# A minibinder against coenzyme F420:L-glutamate ligase

Target, coenzyme F420:L-glutamate ligase from Bacillota: MNDILNNIIARRSIRSYSTKQIPDVSLADLINAGIYAPSGGNSQSRIFTVLQKTNLLEDLNEAVKEAFLNMNVDKMTYKSKISGKQASIDPRYSFYYYAPTLIIVSNDRKYSNAMADCSVALENIFLVAHSLDLGSCWINQLAWFCDEPKVRMILTELGIPKNYIVCGSASIGYSSGNIPHARSKKEGTVDIIK

Starting binder, 90 residues: GREVPLPDDASGLAEAVQRDIDEQIRLARDPAEAAERLKVARQEWLDAVRRSDFPDKRHALGIVDILFGFAIREARVEAERARRASGASS

Here is the predicted structure of the unmutated complex.
């Protein structure tokens, strides 16, 4: 089977990380993978922001917890946001699973392909991480809360422009737990029209 | 430009580049000077890789570009923060 296909099939989200930081060469490879993802009209407007300082990650985590505290819940609220709010009550809550590296991908809020461009970049990053024996996980909380006051204040200090939104982020690090089993495939999702 | 020490593999290159980044920041009086020193150093490393027989030059150039790029951006952000703080206090 093709090595790229094997990598795609074997990759799983990792939600438990050691404190060991990733090598600088690995970080460079991950970001290069993200940069070379396609973009709408070759816009190349994504901004990659890397956090590796524990104090900054902890400050961001507290801002996310406050955003959850202030979040209104109603019958239309997305289920994952409700689960996140409940989980955030735990003093040990970490939206990034205590990963030693968080990669934030942002884009212009007015750009119609902002989310798609960032998503394909993040997938490249996840596949390269797996090929380097690193774990990774898609992190949504900063996309949900990037305009909440304390979260936005930190994003601004990190250099993310005011007219940019977070489209997604990636936790990256060495796995410290059991590797999840291969995902079962849902049937009936493929039609071939000849 | 300055002669930079080229190791023989990608991991060594990343380590050497990072050490030089740290040194250029240490030598700078402020973040704006750090940004300028880092831009000069990036070009010196790029030129050294191009002139060399490094095994995978495309990969090596990518490592240099990415690591210096983050350092320069961080220094520029710090320089802007310092400038606004000075303006706010006047």
């Amino acid at each position: 089977m093709n090595d790229i296909l094997n990598n795609i099939i074997a990759r799983r989200s990792i939600r438990s990380y050691s404190t060991k930081q990733i090598p600088d060469v690995s970080l460079a490879d991950l970001i290069n993978a993200g940069i070379y993802a396609p973009s709408g009209g070759n816009s190349q407007s994504r901004i990659f922001t890397v956090l590796q300082k524990t104090n900054l990650l902890e400050d961001l985590n507290e801002a996310v917890k406050e955003a959850f505290l202030n979040m209104n819940v109603d019958k239309m609220t997305y289920k994952s946001k409700i689960s996140g709010k409940q989980a955030s009550i735990d003093p040990r809550y970490s939206f990034y699973y205590y990963a030693p590296t968080l990669i934030i991908v942002s884009n212009d809020r007015k750009y119609s392909n902002a989310m798609a461009d960032c998503s394909v970049a993040l997938e490249n990053i996840f596949l390269v991480a797996h090929s380097l024996d690193l774990g990774s996980c898609w992190i949504n909380q900063l996309a949900w809360f990037c305009d909440e006051p304390k979260v936005r204040m930190i994003l601004t200090e990190l250099g993310i422009p005011k007219n940019y939104i977070v489209c997604g982020s990636a936790s990256i690090g060495y796995s410290s737990g059991n590797i999840p089993h291969a995902r079962s495939k849902k049937e009936g999702t493929v039609d071939i029209i000849k | 430009g300055r002669e930079v020490p080229l190791p023989d593999d990608a991991s060594g290159l990343a380590e050497a580049v990072q050490r030089d980044i740290d040194e250029q920041i240490r030598l700078a009086r402020d973040p704006a000077e750090a940004a300028e020193r880092l831009k000069v150093a990036r070009q010196e490393w790029l030129d050294a890789v191009r002139r060399s027989d490094f095994p995978d030059k495309r990969h090596a150039l990518g490592i240099v570009d990415i690591l210096f790029g983050f350092a320069i951006r961080e220094a520029r952000v710090e320089a802007e923060r310092a400038r606004r703080a000075s303006g706010a206090s006047s």

The site centred on a target helix carrying acidic D24 and D29 among nonpolar V25, A28 and I31. Nearby lay a strand bearing V50, a loop bearing K53, and a helix end running from E157 into G159. The binder faced these with helices 1 and 3. All structures and binding effects described here were computed, and none was measured.

## Around target D24 and V25

Round 1 changed the binder by A to L at position 10, S to E at 11 and R to G at 29. A10 and S11, in helix 1, grazed target V25, while loop residue R29 had no steady partner. With these substitutions, the complex was predicted to be less stable. No reliable pose emerged, leaving the cause open, and the start remained the running best.

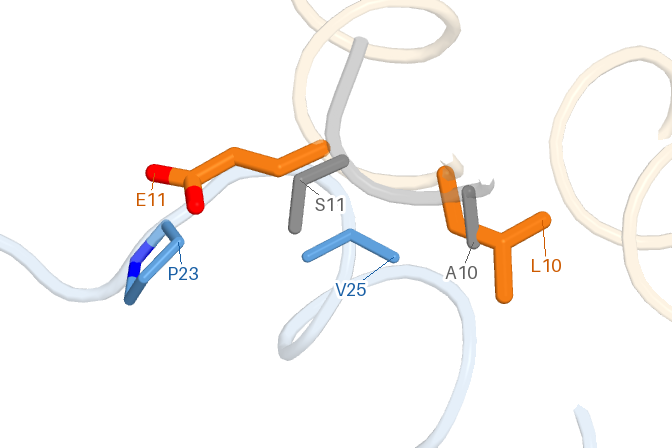
Binder S to E at 11 and A to L at 10 near target P23 and V25, with old side chains gray, new ones orange and target residues blue. These views use one predicted model apiece and draw its polar contacts as dashes; some don't hold up in repeat predictions, and the text doesn't count them.

Round 2 combined Q to Y at position 18, I to W at 66 and R to G at 73. Q18, in helix 1, brushed target D24. In helix 3, I66 rested on target A28 and I31, and R73 hydrogen-bonded to the backbone of target G159. Predicted binding was far weaker, with no dependable pose, and the set was dropped. Crowding by the rings or loosening of the helix by glycine may have contributed.

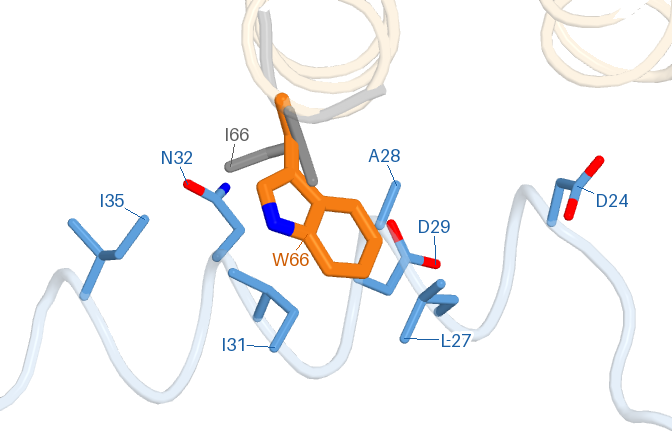
I to W at 66, laid onto the earlier pose, near target A28, I31 and N32.

Round 3 altered the binder by Q to R at position 18, replacing the glutamine that skimmed target D24. Its modelled grip was greatly tightened, and this became the running best. R18 formed a salt bridge with D24, although binder I63 lost contact with target V25. The long, positive side chain probably suited the carboxylate much better than a neutral amide had.

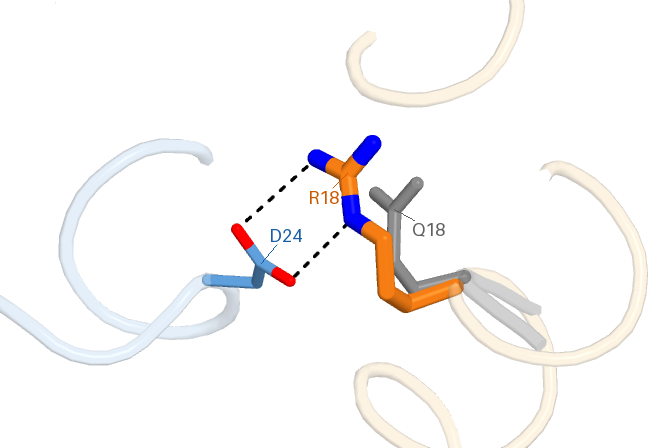
Q to R at 18, beside target D24.

## Helix 3 and its target partners

Round 4 made R to V at position 73, where arginine hydrogen-bonded to the backbone of target G159. This was predicted to be an improvement and was carried forward. V73 only brushed target L158, but binder I63 gained packing on target A28, and binder F70 on target T49. Binder E74 traded its salt bridge with target K53 for packing. The benefit may have come from this resettling, since valine's own contact explained little.

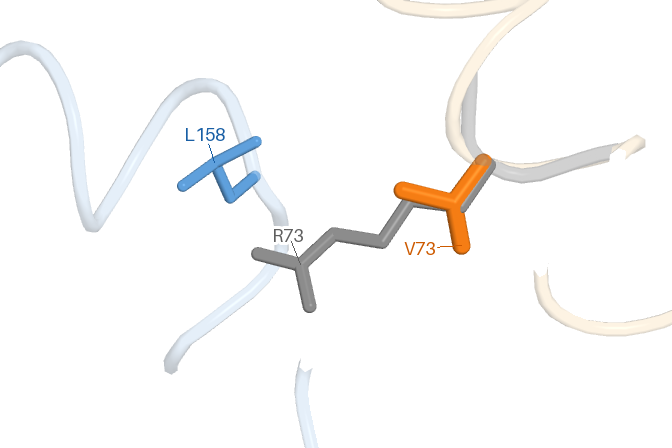
R to V at 73 near target L158, with the old binder laid onto the new pose.

Round 5 made I to V at position 66, which lay against target A28, I31 and N32. With valine there, the complex was expected to be less stable, so I66 stayed. V66 kept A28 and I31 but lost N32, while binder R84 gained contact with target E157. In this background, the shorter side chain seemed to cover the target helix less well.

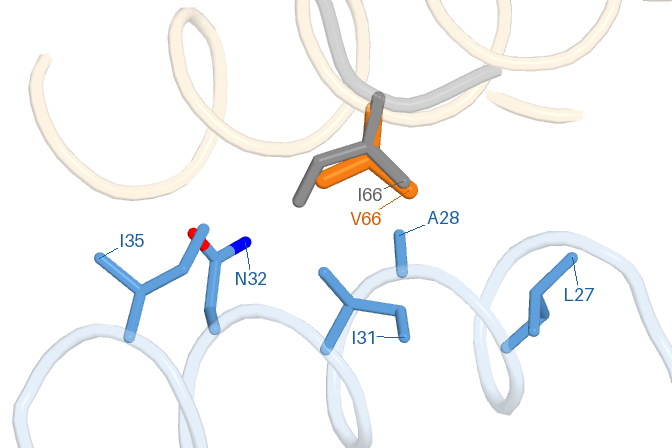
I to V at 66, facing target A28, I31 and N32.

Round 6 made V to H at position 77, which sat against target L56 and L158. Computed binding was weaker, and V77 was retained. H77 lay on target G159 instead. Binder E74 regained its salt bridge, but F70 left target T49, and binder R81 lost a salt bridge to target D59 while gaining a hydrogen bond to the E157 backbone. Giving up nonpolar contact with the leucines was a plausible cost.

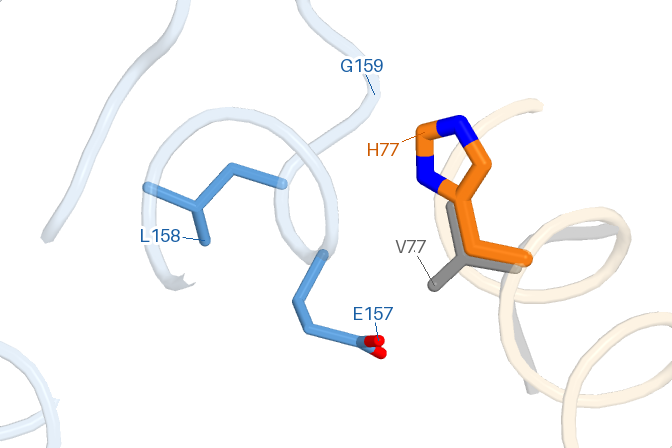
V to H at 77 near target E157, L158 and G159, with the old binder laid onto the new pose.

## The side chains facing target D24

Round 7 altered the binder by R to H at position 18, where arginine packed against target D24 and paired with its charge. The predicted grip was greatly loosened, and R18 stayed. H18 still touched D24 and hydrogen-bonded to it, but the salt bridge was gone. Histidine is shorter and mostly neutral, suggesting that charge mattered here more than contact alone.

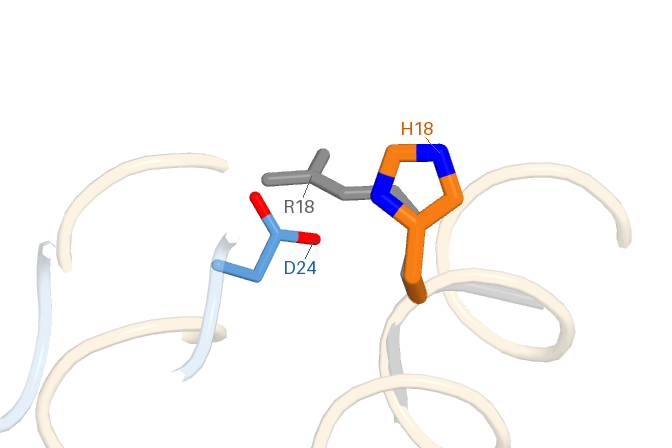
R to H at 18, beside target D24.

Round 8 made L to W at position 67, a helix 3 residue also resting on target D24. This was predicted to be a large setback and was dropped. The variant could not be placed reliably. The indole may have been too bulky for the space between the binder and target helices.

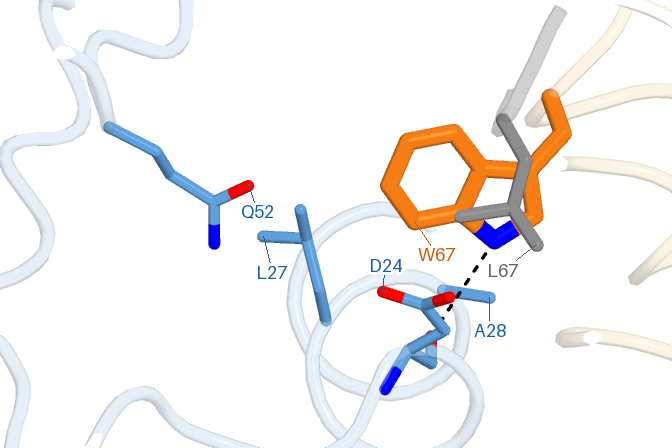
L to W at 67, near target D24, L27, A28 and Q52.

## Across the target helix and strand

Round 9 combined I to Y at position 66, V to Y at 77 and R to S at 81. I66 touched target A28, I31 and N32, V77 touched target L56 and L158, and R81 formed salt bridges with target D59 and E157. The complex was predicted to be about as stable as before, and the running best stood. Y66 added contact with target I35 and a hydrogen bond to N32. Y77 extended to target I154 and E157 and hydrogen-bonded to D59, while S81 had no steady partner. These gains may have been offset by the lost salt bridges and by binder E80 approaching the like charge of E157.

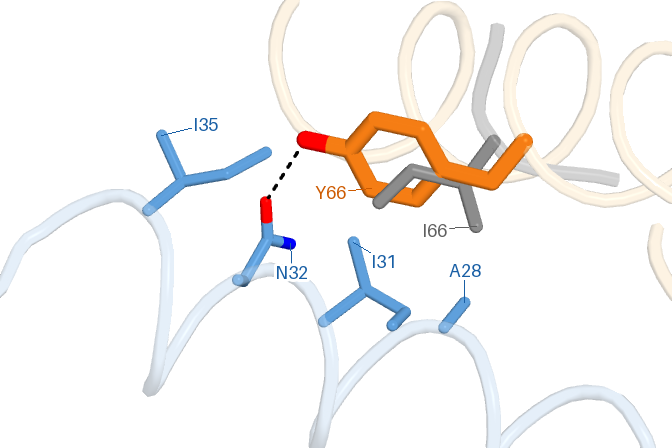
I to Y at 66, facing target A28, I31, N32 and I35.

Round 10 combined A to F at position 14, R to Y at 18 and F to I at 70. A14 nestled against target D24 and V25, R18 paired with D24, and F70 lay on target I31, T49 and V50. Modelled binding was far weaker, with no trustworthy pose, and the set was dropped. Losing the charge at 18 was a likely contributor, given round 7, but the effects were not separated.

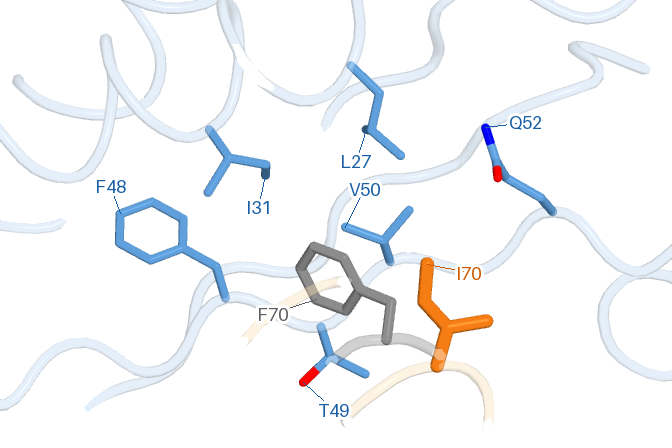
F to I at 70, near target L27, I31, T49 and V50.

Round 11 altered the binder by I to T at position 63, which rested on target A28. Its computed grip was greatly loosened, so I63 stayed. T63 hardly reached A28, and binder A14 lost contact with target D24, though binder R58 picked up target Y36. Smaller, polar threonine probably covered this nonpolar patch poorly.

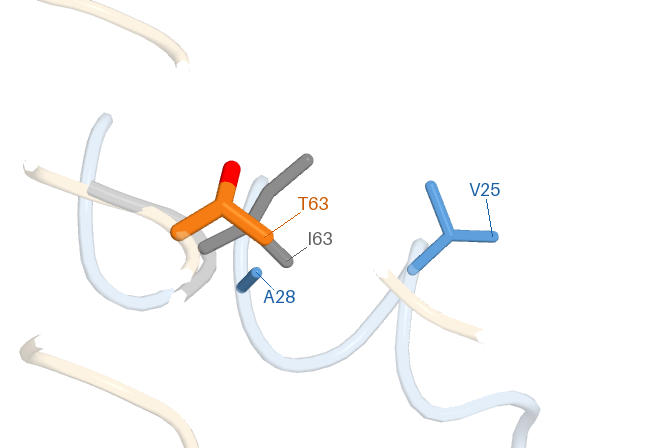
I to T at 63, near target V25 and A28.

Round 12 combined S to I at position 11, H to T at 59 and L to K at 67. S11 grazed target V25, H59 hydrogen-bonded to target D29, and L67 leaned on target D24. With these substitutions, the complex was expected to be far less stable, and none was kept. There was no reliable pose to explain this, although burying lysine or losing the hydrogen bond could have been costly.

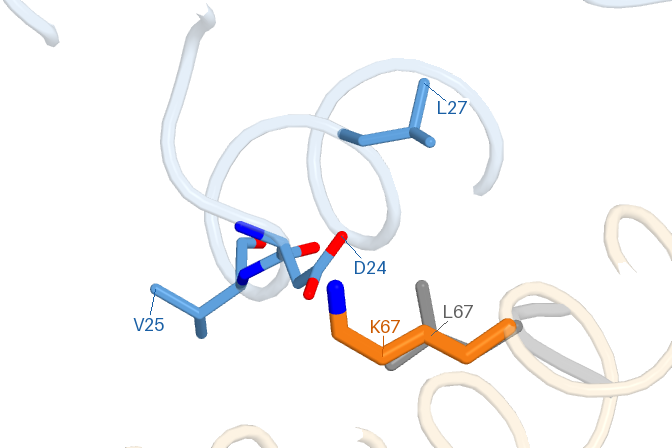
L to K at 67, laid onto the earlier pose, near target D24, V25 and L27.

Round 13 combined I to V at position 66, F to L at 70 and V to R at 73. I66 touched target A28, I31 and N32, F70 touched target I31, T49 and V50, and V73 brushed target L158. Predicted binding was stronger, and this became the running best.

V66 kept the isoleucine's partners, L70 settled on target L27 and V50, and R73 lay against target I47 and regained its hydrogen bond to G159. Binder I63, L67 and V77 gained target V25, A28 and G159 respectively, while salt bridges from binder R81 to target D59 and from R84 to E157 were lost. V66 and R73 had each fared worse in single comparisons, so leucine may have let the helix seat differently, but it was never tested alone.

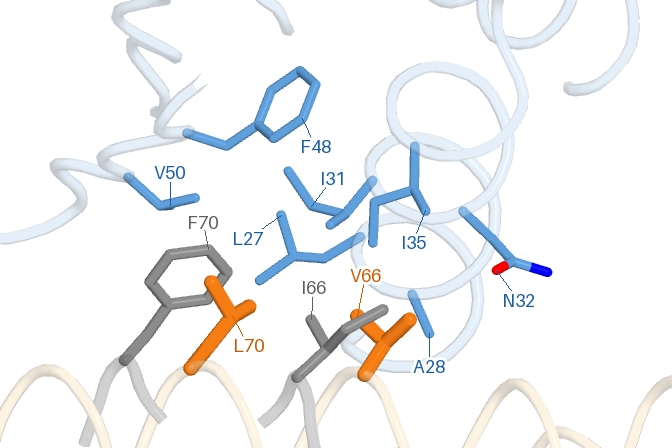
F to L at 70 and I to V at 66, near target L27, A28, I31, N32 and V50.

Round 14 altered the binder by R to Q at position 18, H to R at 59 and V to I at 66. R18 paired with target D24, H59 hydrogen-bonded to target D29, and V66 touched target A28, I31 and N32. The modelled grip was greatly loosened, and the set was dropped. Q18 touched D24 without a salt bridge, R59 formed one with D29, and I66 kept the same partners. Rounds 3 and 7 pointed to the lost D24 pairing as the likeliest cause.

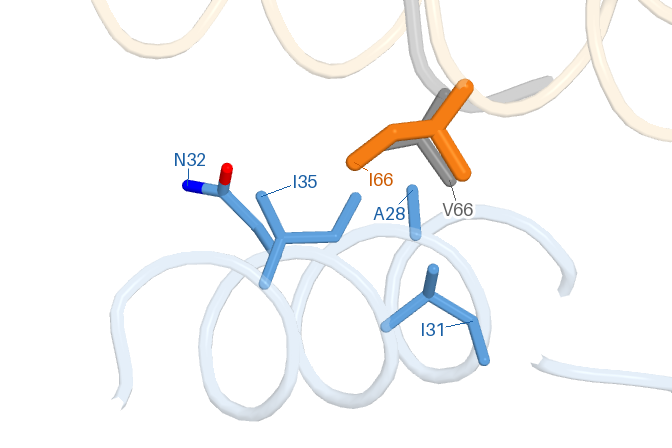
V to I at 66, facing target A28, I31, N32 and I35.

Round 15 combined A to L at position 10, V to L at 66 and R to T at 84. A10 grazed target V25, V66 rested on target A28, I31 and N32, and R84 had no lasting contact. The set was predicted to be a large setback and was dropped. Without a dependable pose the cause stayed unclear, though L10 had also appeared in the weaker round 1 variant.

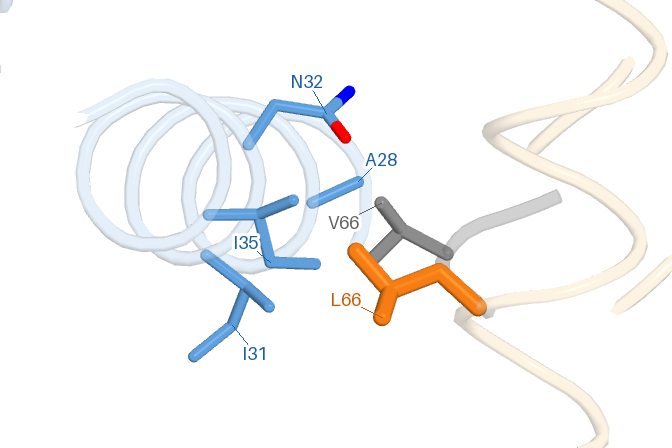
V to L at 66, facing target A28, I31, N32 and I35.

## The whole interface

The best design came from round 13. It differed from the start by R18, V66 and L70 and was predicted to bind far better.

Final binder: GREVPLPDDASGLAEAVRRDIDEQIRLARDPAEAAERLKVARQEWLDAVRRSDFPDKRHALGIVDVLFGLAIREARVEAERARRASGASS

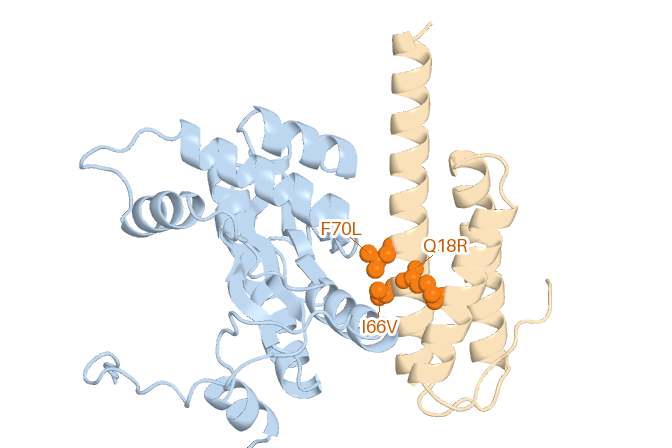
The final complex, with the target pale blue, the binder pale orange and side chains that differ from the start as orange spheres.

Most clearly, the predictions favor arginine at binder position 18, paired with target D24. They also favor an aliphatic face on helix 3: isoleucine at 63 and leucine at 67 against the target helix, valine or isoleucine at 66 depending on its neighbours, and valine at 77. Leucine at 70, reaching target L27 and V50, is favored together with V66 and R73. Around this core, the best model keeps small A14 and polar links from binder H59, E74 and R81 to target D29, K53 and E157, none tested alone.

The predictions argue against a neutral residue at 18, threonine at 63, tryptophan at 67 and histidine at 77, and against trading the salt bridge with target D24 for one with D29.